Substitutions in a minibinder against a Streptomyces putative restriction endonuclease domain-containing protein

The target was a putative restriction endonuclease domain-containing protein from Streptomyces.

Target sequence: MIPAPGAKHQRASSRLWHVLDAAAEAAGAPVEVLKTVNVVLPEGLFIPDIAVVDARTVDEDPVACEAEAVLLVVVVSSPASRRIDRLFKPPFYADGGIEHLWRLELEPVPALIVSQLENGRYMERTVAEEGRMTLIEKPFPVEADPAALVRRKR

Starting binder sequence: DVIDEIIKLAETYDPEEFAEKFYKKYPNFISEQTLYKSGGIFSKEYYKENWKEVHIRFYEIYKRYVNN

Computed backbone of the complex, before any changes:
């Protein structure tokens, strides 16, 4: 049984949203970075923690984004959800043709697993580990340090 | 781990037998996941009425995914 996500999950998701939004703006990418948005996949609606969506689609104010408009989906995983996020969900996003899938793992050590769709399967391109800024080049240049995403305020 | 067992069943059995063994062992797994927000074949209401179809579709999607 997978418990509902808590405040730490929301904190990490919000911070990653901010990193992605700032990076998209800096790159001049024609996208919107959305949280908790409906995505239409062949098997039904999925609600990723973050989706990077073609801006023209967002301007049409849809209640759900078609998979073709989605460049990147981010799933934020707790230890309890790690298996379903790693094994169960990716086949559905791949079936929708979504080019980029990222997983942010929060524990035991924060890590951002960056994958890209290749021949119907997500291939890991990089793993951003805590303690340093990692450059992720696609779908647009993003620098991220997973430690910053989970850092406690004092 | 439940997910590991589901994957092992999918790798071992045909889609009909997988669907029934998955349901017999974990009858509430899908209905208790946050995937209910997904709608479609994973909604709680749809799953309650159509669990066998849901399990077969997962099997087919998973098999296609891993066999690429």

All structures and effects described here were predicted, and none was measured.

The first trial made S38I in the binder's first strand, where the serine lay against target F46. The substitution was predicted to be unfavorable for binding, and the starting design remained the reference, meaning the best design so far. The variant could not be placed reliably on the target. The bulkier, branched isoleucine may have fitted poorly in the space the serine occupied.

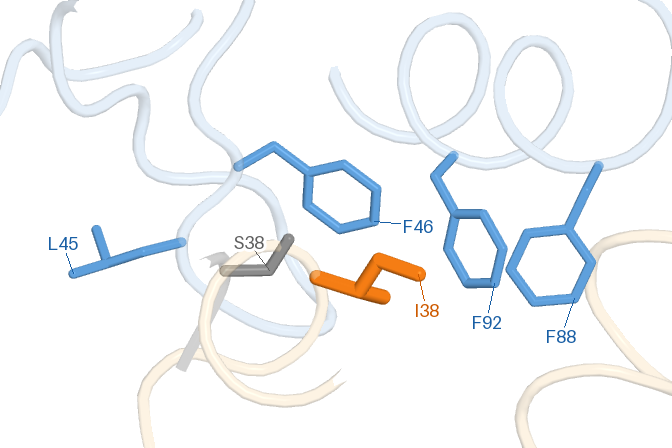
S38I overlaid on the earlier pose near target L45, F46, F88 and F92, with the old side chain gray, the new one orange and target residues blue. Dashes in these pictures mark polar contacts in a single prediction; only those that persist from model to model count as bonds in the text.

Trial 2 made T34I at a binder loop position that had no steady contact with the target. The variant was predicted to bind more tightly than the reference and replaced it. I34 packed against target G44, F46 and F92, suggesting that a larger, fully nonpolar side chain suited this aromatic patch. The pose also shifted: binder F29 met target I84, binder Q33 met target F88, and binder L35 formed a backbone-to-backbone hydrogen bond with target L45. Binder S38 and I41 lost their packing against target F46 and E43, respectively.

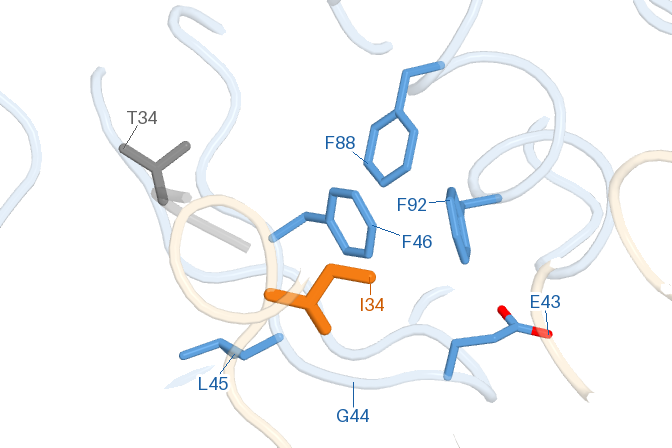
T34I near target G44, F46 and F92, with the old binder overlaid on the new pose.

Trial 3 introduced Q33E in the binder's third helix, where the glutamine rested on target F88. Calculations indicated that it strongly disfavored complex formation, and it was dropped. No dependable pose emerged. Because glutamate is close to glutamine in size, the likely cost was a negative charge placed against a nonpolar ring.

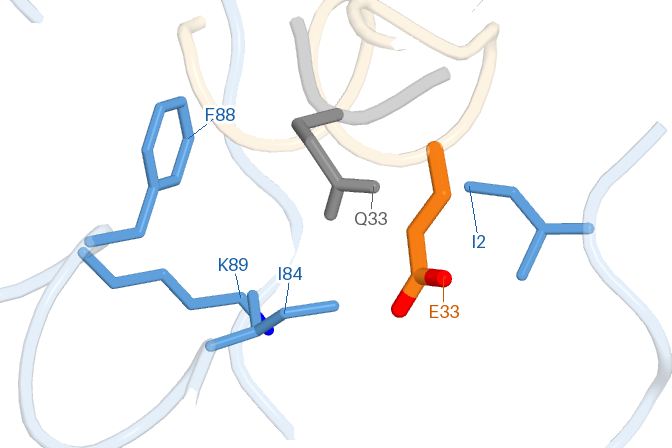
Q33E overlaid on the earlier pose near target I84, F88 and K89.

In trial 4, I61Y replaced an isoleucine in the binder's fourth helix that contacted target E43, P91 and F92. The predicted effect on binding was highly unfavorable, so I61 stayed. The variant's position on the target was uncertain, but a long, rigid aromatic side chain was plausibly too large for this site.

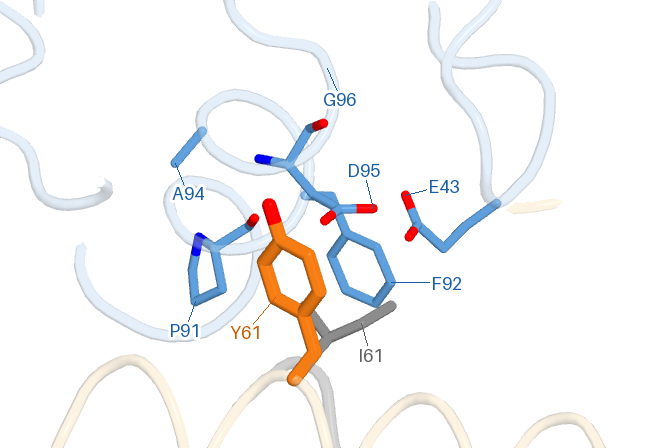
I61Y overlaid on the earlier pose near target E43, P91 and F92.

Trial 5 made I34S, replacing the loop isoleucine that touched target G44, F46 and F92. The modelled complex was less tight than that of the reference, which was kept. S34 had no steady target contact. Binder I30 and Q33 left target F88, and the backbone hydrogen bond to target L45 disappeared. New packing of binder I3, L35 and I41 against target F88, F46 and E43, respectively, evidently did not compensate. Like the original threonine, serine was probably too small and polar to engage the aromatic patch.

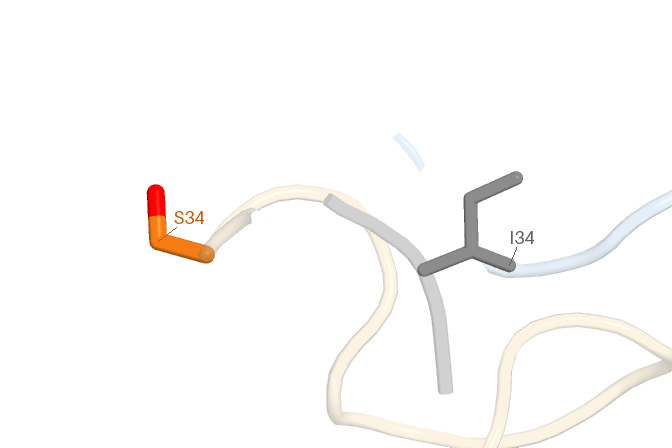
I34S with the old binder overlaid on the new pose and no target residue close enough to be drawn.

Trial 6 placed I3W in the binder's first helix, where the isoleucine sat against target R83, I84 and L87. In the calculations it strongly disfavored complex formation and was not retained. No reliable binding arrangement was found, possibly because the broad indole ring could not fit between the binder and target helices.

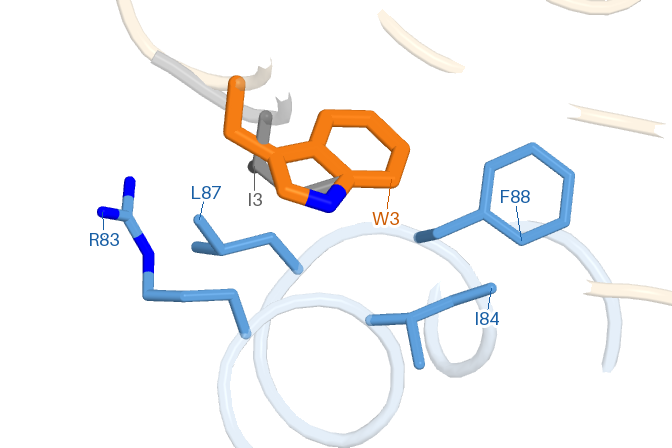
I3W beside target R83, I84, L87 and F88.

Trial 7 made V66I in the binder's fourth helix, where the valine backbone formed a hydrogen bond to target R121. The substitution had essentially no predicted effect on binding, and the reference was unchanged. I66 only grazed target R121, while binder N68 gained packing against target G120. Since the original contact came from the backbone, a slightly larger side chain probably had little to add.

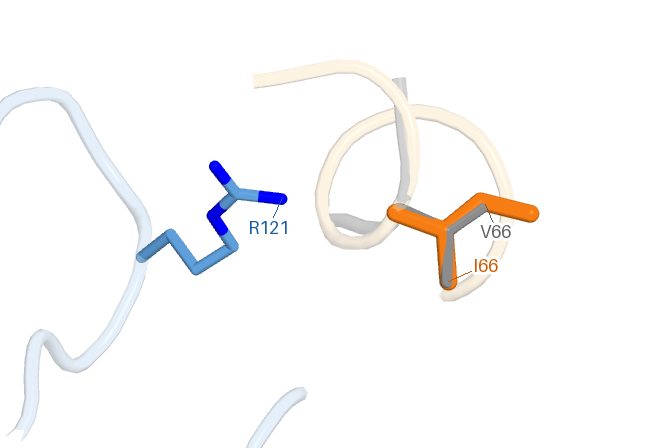
V66I beside target R121.

Trial 8 changed the neighboring binder residue with Y65S. The tyrosine packed against target P90, P91, A94, G120, R121 and Y122. It also formed a hydrogen bond to the backbone of target Y122, while its own backbone bonded to target R121. The variant was predicted to bind far less tightly than the reference and was discarded. It had no well-defined pose, presumably because serine could neither cover this surface nor place its hydroxyl as far out as tyrosine did.

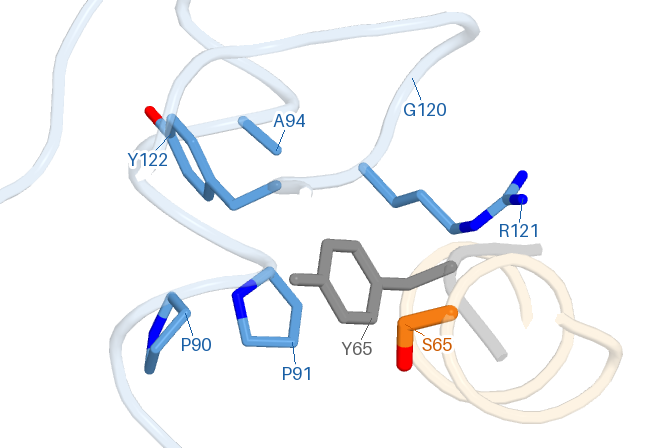
Y65S beside target P90, P91, A94, G120, R121 and Y122.

In trial 9, F58W enlarged a residue of the binder's fourth helix that touched target F88 and F92. Calculations indicated that it disfavored complex formation, and it was not carried forward. W58 kept both partners, but binder I34, L35 and F42 lost packing against target G44, L45 and V40, respectively. Contacts appeared between binder D1 and target R83, binder E32 and the backbone of target M1, and binder N68 and target N119. The larger ring may have nudged the binder away from the target's strands.

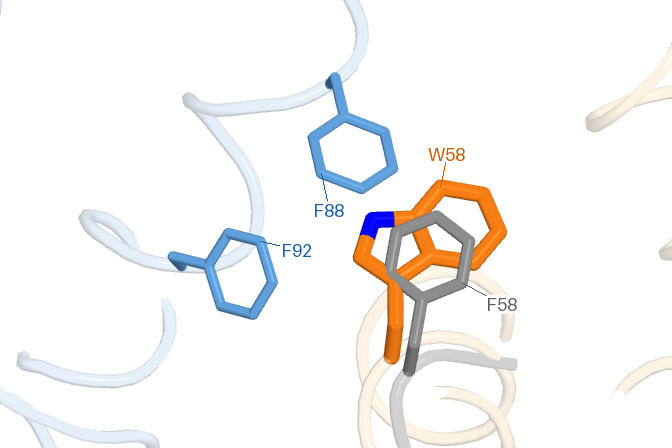
F58W beside target F88 and F92.

Trial 10 made Y65K, replacing the tyrosine that spanned target P90, P91, A94 and G120 through Y122. This was predicted to be highly unfavorable for binding, and the reference stood. The variant could not be positioned with confidence. Lysine is long, but its flexible, charged side chain was probably a poor replacement for a flat ring lying against prolines.

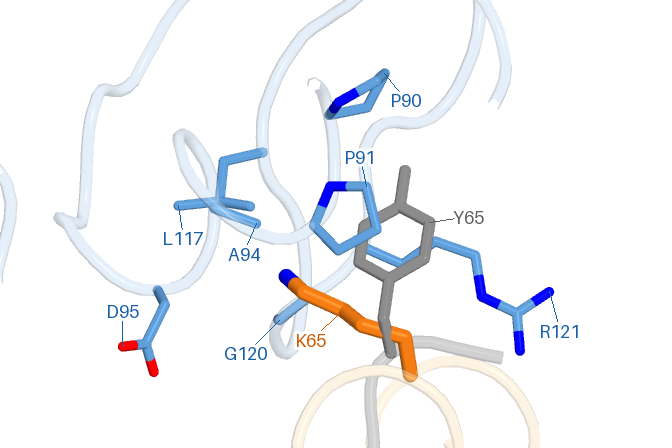
Y65K overlaid on the earlier pose near target P90, P91, A94, D95 and R121.

Trial 11 used Q33N to shorten the third-helix glutamine that contacted target F88. The computed complex was less tight than that of the reference, so Q33 was kept. N33 packed instead against target I2 and I84 in a shifted pose. Binder I34 lost target G44, F46 and F92, although binder D1 and N68 gained packing against target R83 and G120, respectively. Together with Q33E, this suggested that both the length and the neutrality of glutamine mattered.

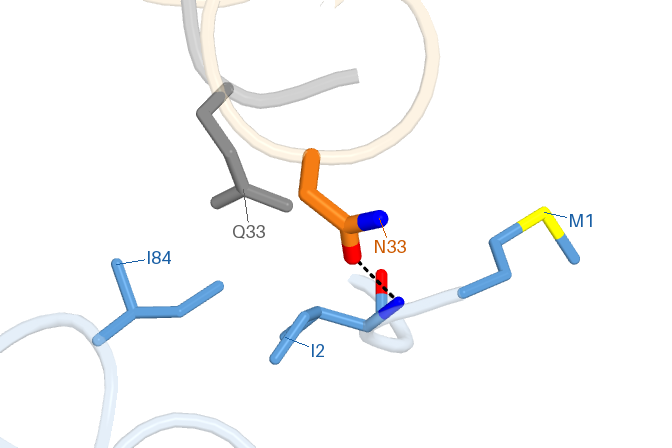
Q33N near target M1, I2 and I84, with the old binder overlaid on the new pose.

Trial 12 made I3L at the first-helix position that touched target R83, I84 and L87. According to the calculations it disfavored complex formation, and it was dropped. L3 retained target R83 and L87 but exchanged I84 for F88. Since both an isomer and the much larger tryptophan fared worse, the site appeared to prefer the particular shape of isoleucine.

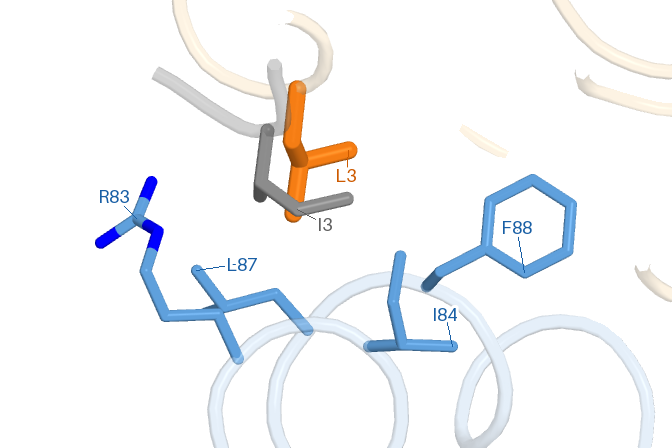
I3L beside target R83, I84, L87 and F88.

In trial 13, Y65L replaced the tyrosine that lay across target P90, P91, A94 and G120 through Y122. Its predicted effect on binding was highly unfavorable, and Y65 was retained. No trustworthy pose was obtained. Alongside the serine and lysine results, this implied that hydrophobicity alone was insufficient, although the roles of the ring and its hydroxyl were not separated.

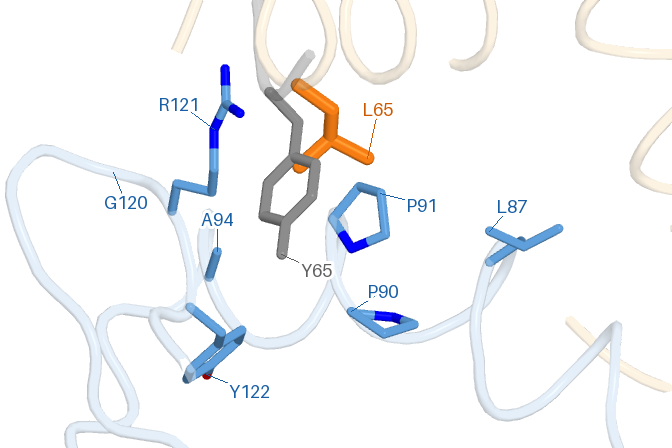
Y65L overlaid on the earlier pose near target P90, P91, A94 and Y122.

Trial 14 introduced L35Y in the binder's first strand, where the leucine packed against target L45 and shared a backbone hydrogen bond with it. The variant was predicted to bind more tightly and became the reference, now carrying T34I and L35Y. Y35 preserved both interactions and also reached target I47. The longer aromatic side chain probably covered more nonpolar surface without disturbing the strand pairing.

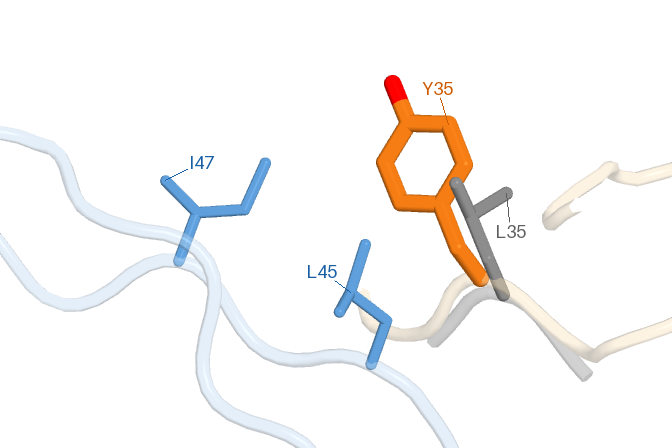
L35Y beside target L45 and I47.

Trial 15 made I34L at the loop position contacting target G44, F46 and F92. Calculations indicated that it disfavored complex formation relative to the new reference, so I34 stayed. L34 still touched both target phenylalanines but lost G44. Taken with threonine and serine, this suggested that the site favored a side chain that was both fully nonpolar and branched close to the backbone.

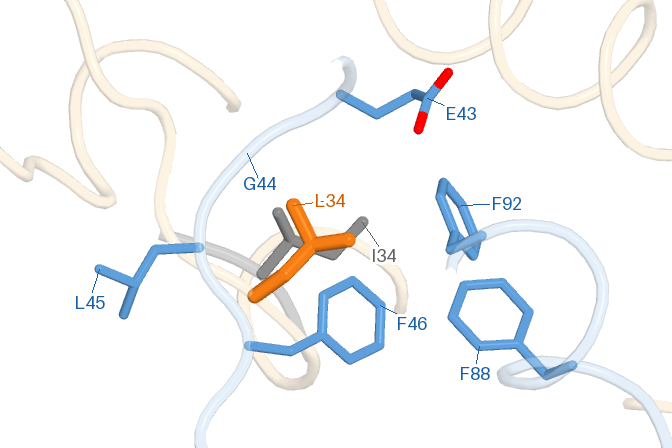
I34L beside target G44, F46 and F92.

Trial 16 made F42L in the binder's second strand, where the phenylalanine lay against target V40 and L45. The substitution was predicted to be highly unfavorable for binding and was discarded. L42 lost both contacts and only brushed target E43. Leucine probably lacked the reach and broad face needed to cover this nonpolar part of the target's strands.

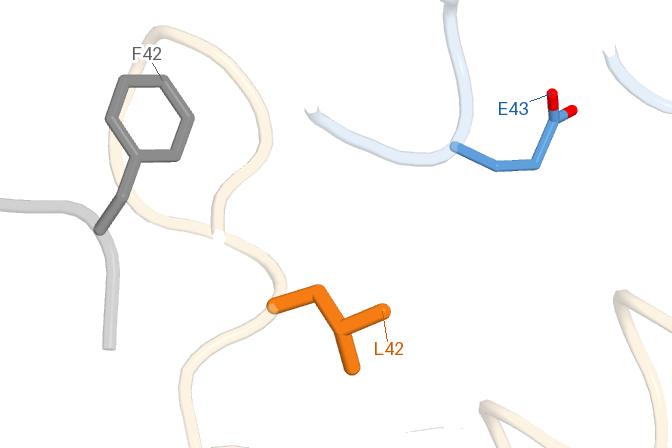
F42L near target E43, with the old binder overlaid on the new pose.

Trial 17 applied Y65S to the reference containing L35Y. Here binder Y65 still covered target P90, P91, A94 and G120 through Y122, and still bonded to the Y122 backbone. The modelled complex was far less tight than that of the reference, which was kept. As in trial 8, no reliable pose emerged, suggesting that added packing at binder position 35 could not make up for losing Y65.

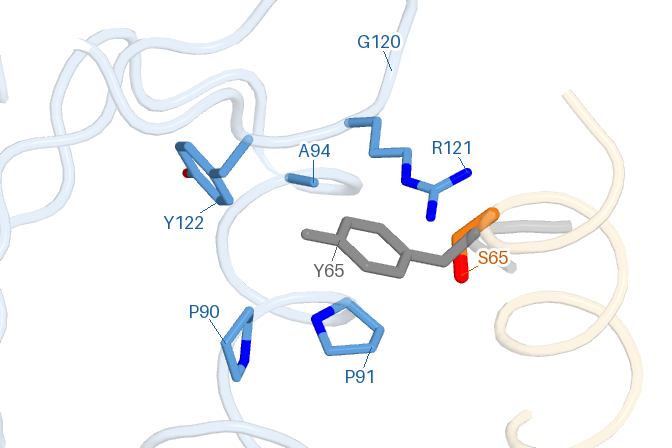
Y65S overlaid on the earlier pose near target P90, P91, A94, G120, R121 and Y122.

In trial 18, F58I replaced the fourth-helix phenylalanine that contacted target F88 and F92. Calculations indicated that it favored complex formation, and the variant became the reference. I58 kept only target F92, while binder I6 came into contact with target F88. Given the poorer result with tryptophan, less bulk at this position may have let the surrounding binder residues settle more closely against the target.

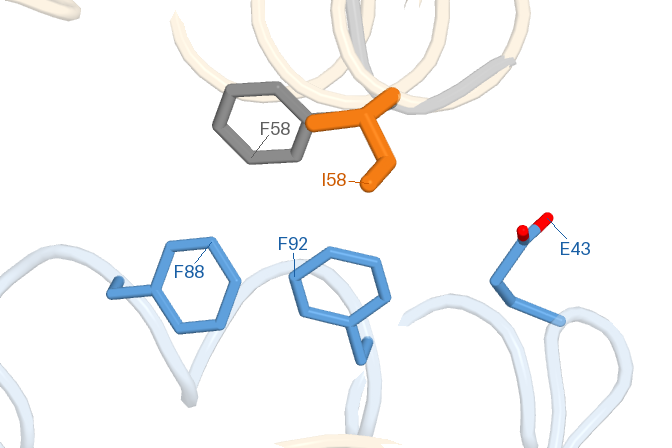
F58I beside target E43, F88 and F92.

The best design overall combined T34I, L35Y and F58I. It was predicted to be a far better binder than the starting design, and its interface was modelled with confidence.

Final binder sequence: DVIDEIIKLAETYDPEEFAEKFYKKYPNFISEQIYYKSGGIFSKEYYKENWKEVHIRIYEIYKRYVNN

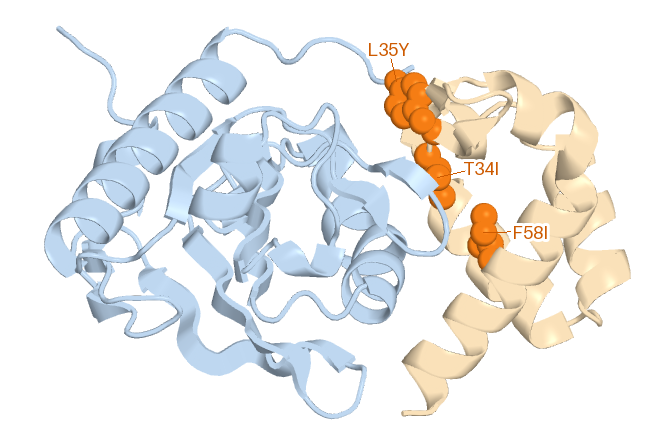
The final complex, with the target pale blue, the binder pale orange and the side chains that differ from the start shown as orange spheres.

The predictions favored a binder that covered the target's nonpolar surface with closely fitted side chains. Along the target's strands, this meant isoleucine at binder position 34 against target G44, F46 and nearby F92, tyrosine at 35 against target L45 and I47, and phenylalanine at 42 against target V40 and L45. Along the target's helical surface, it meant isoleucines at binder positions 3, 58 and 61, a neutral glutamine at 33 against target F88, and a tyrosine at 65 lying across target P90 and P91 and bonding to the backbone of target Y122. The final model also had salt bridges from binder D1 and D4 to target R83, binder R57 to target E43, and binder R64 to target D95, although no trial tested them.

The changes most strongly disfavored in the predictions were replacing binder Y65, reducing binder F42 to leucine, placing a negative charge at position 33, and putting large aromatic residues at positions 3 or 61. Less severe predicted losses came from small polar residues at 34, isoleucine at 38 and tryptophan at 58. Even conservative changes, namely leucine at 3 or 34 and asparagine at 33, were disfavored, suggesting that side-chain shape mattered to this target as well as hydrophobicity.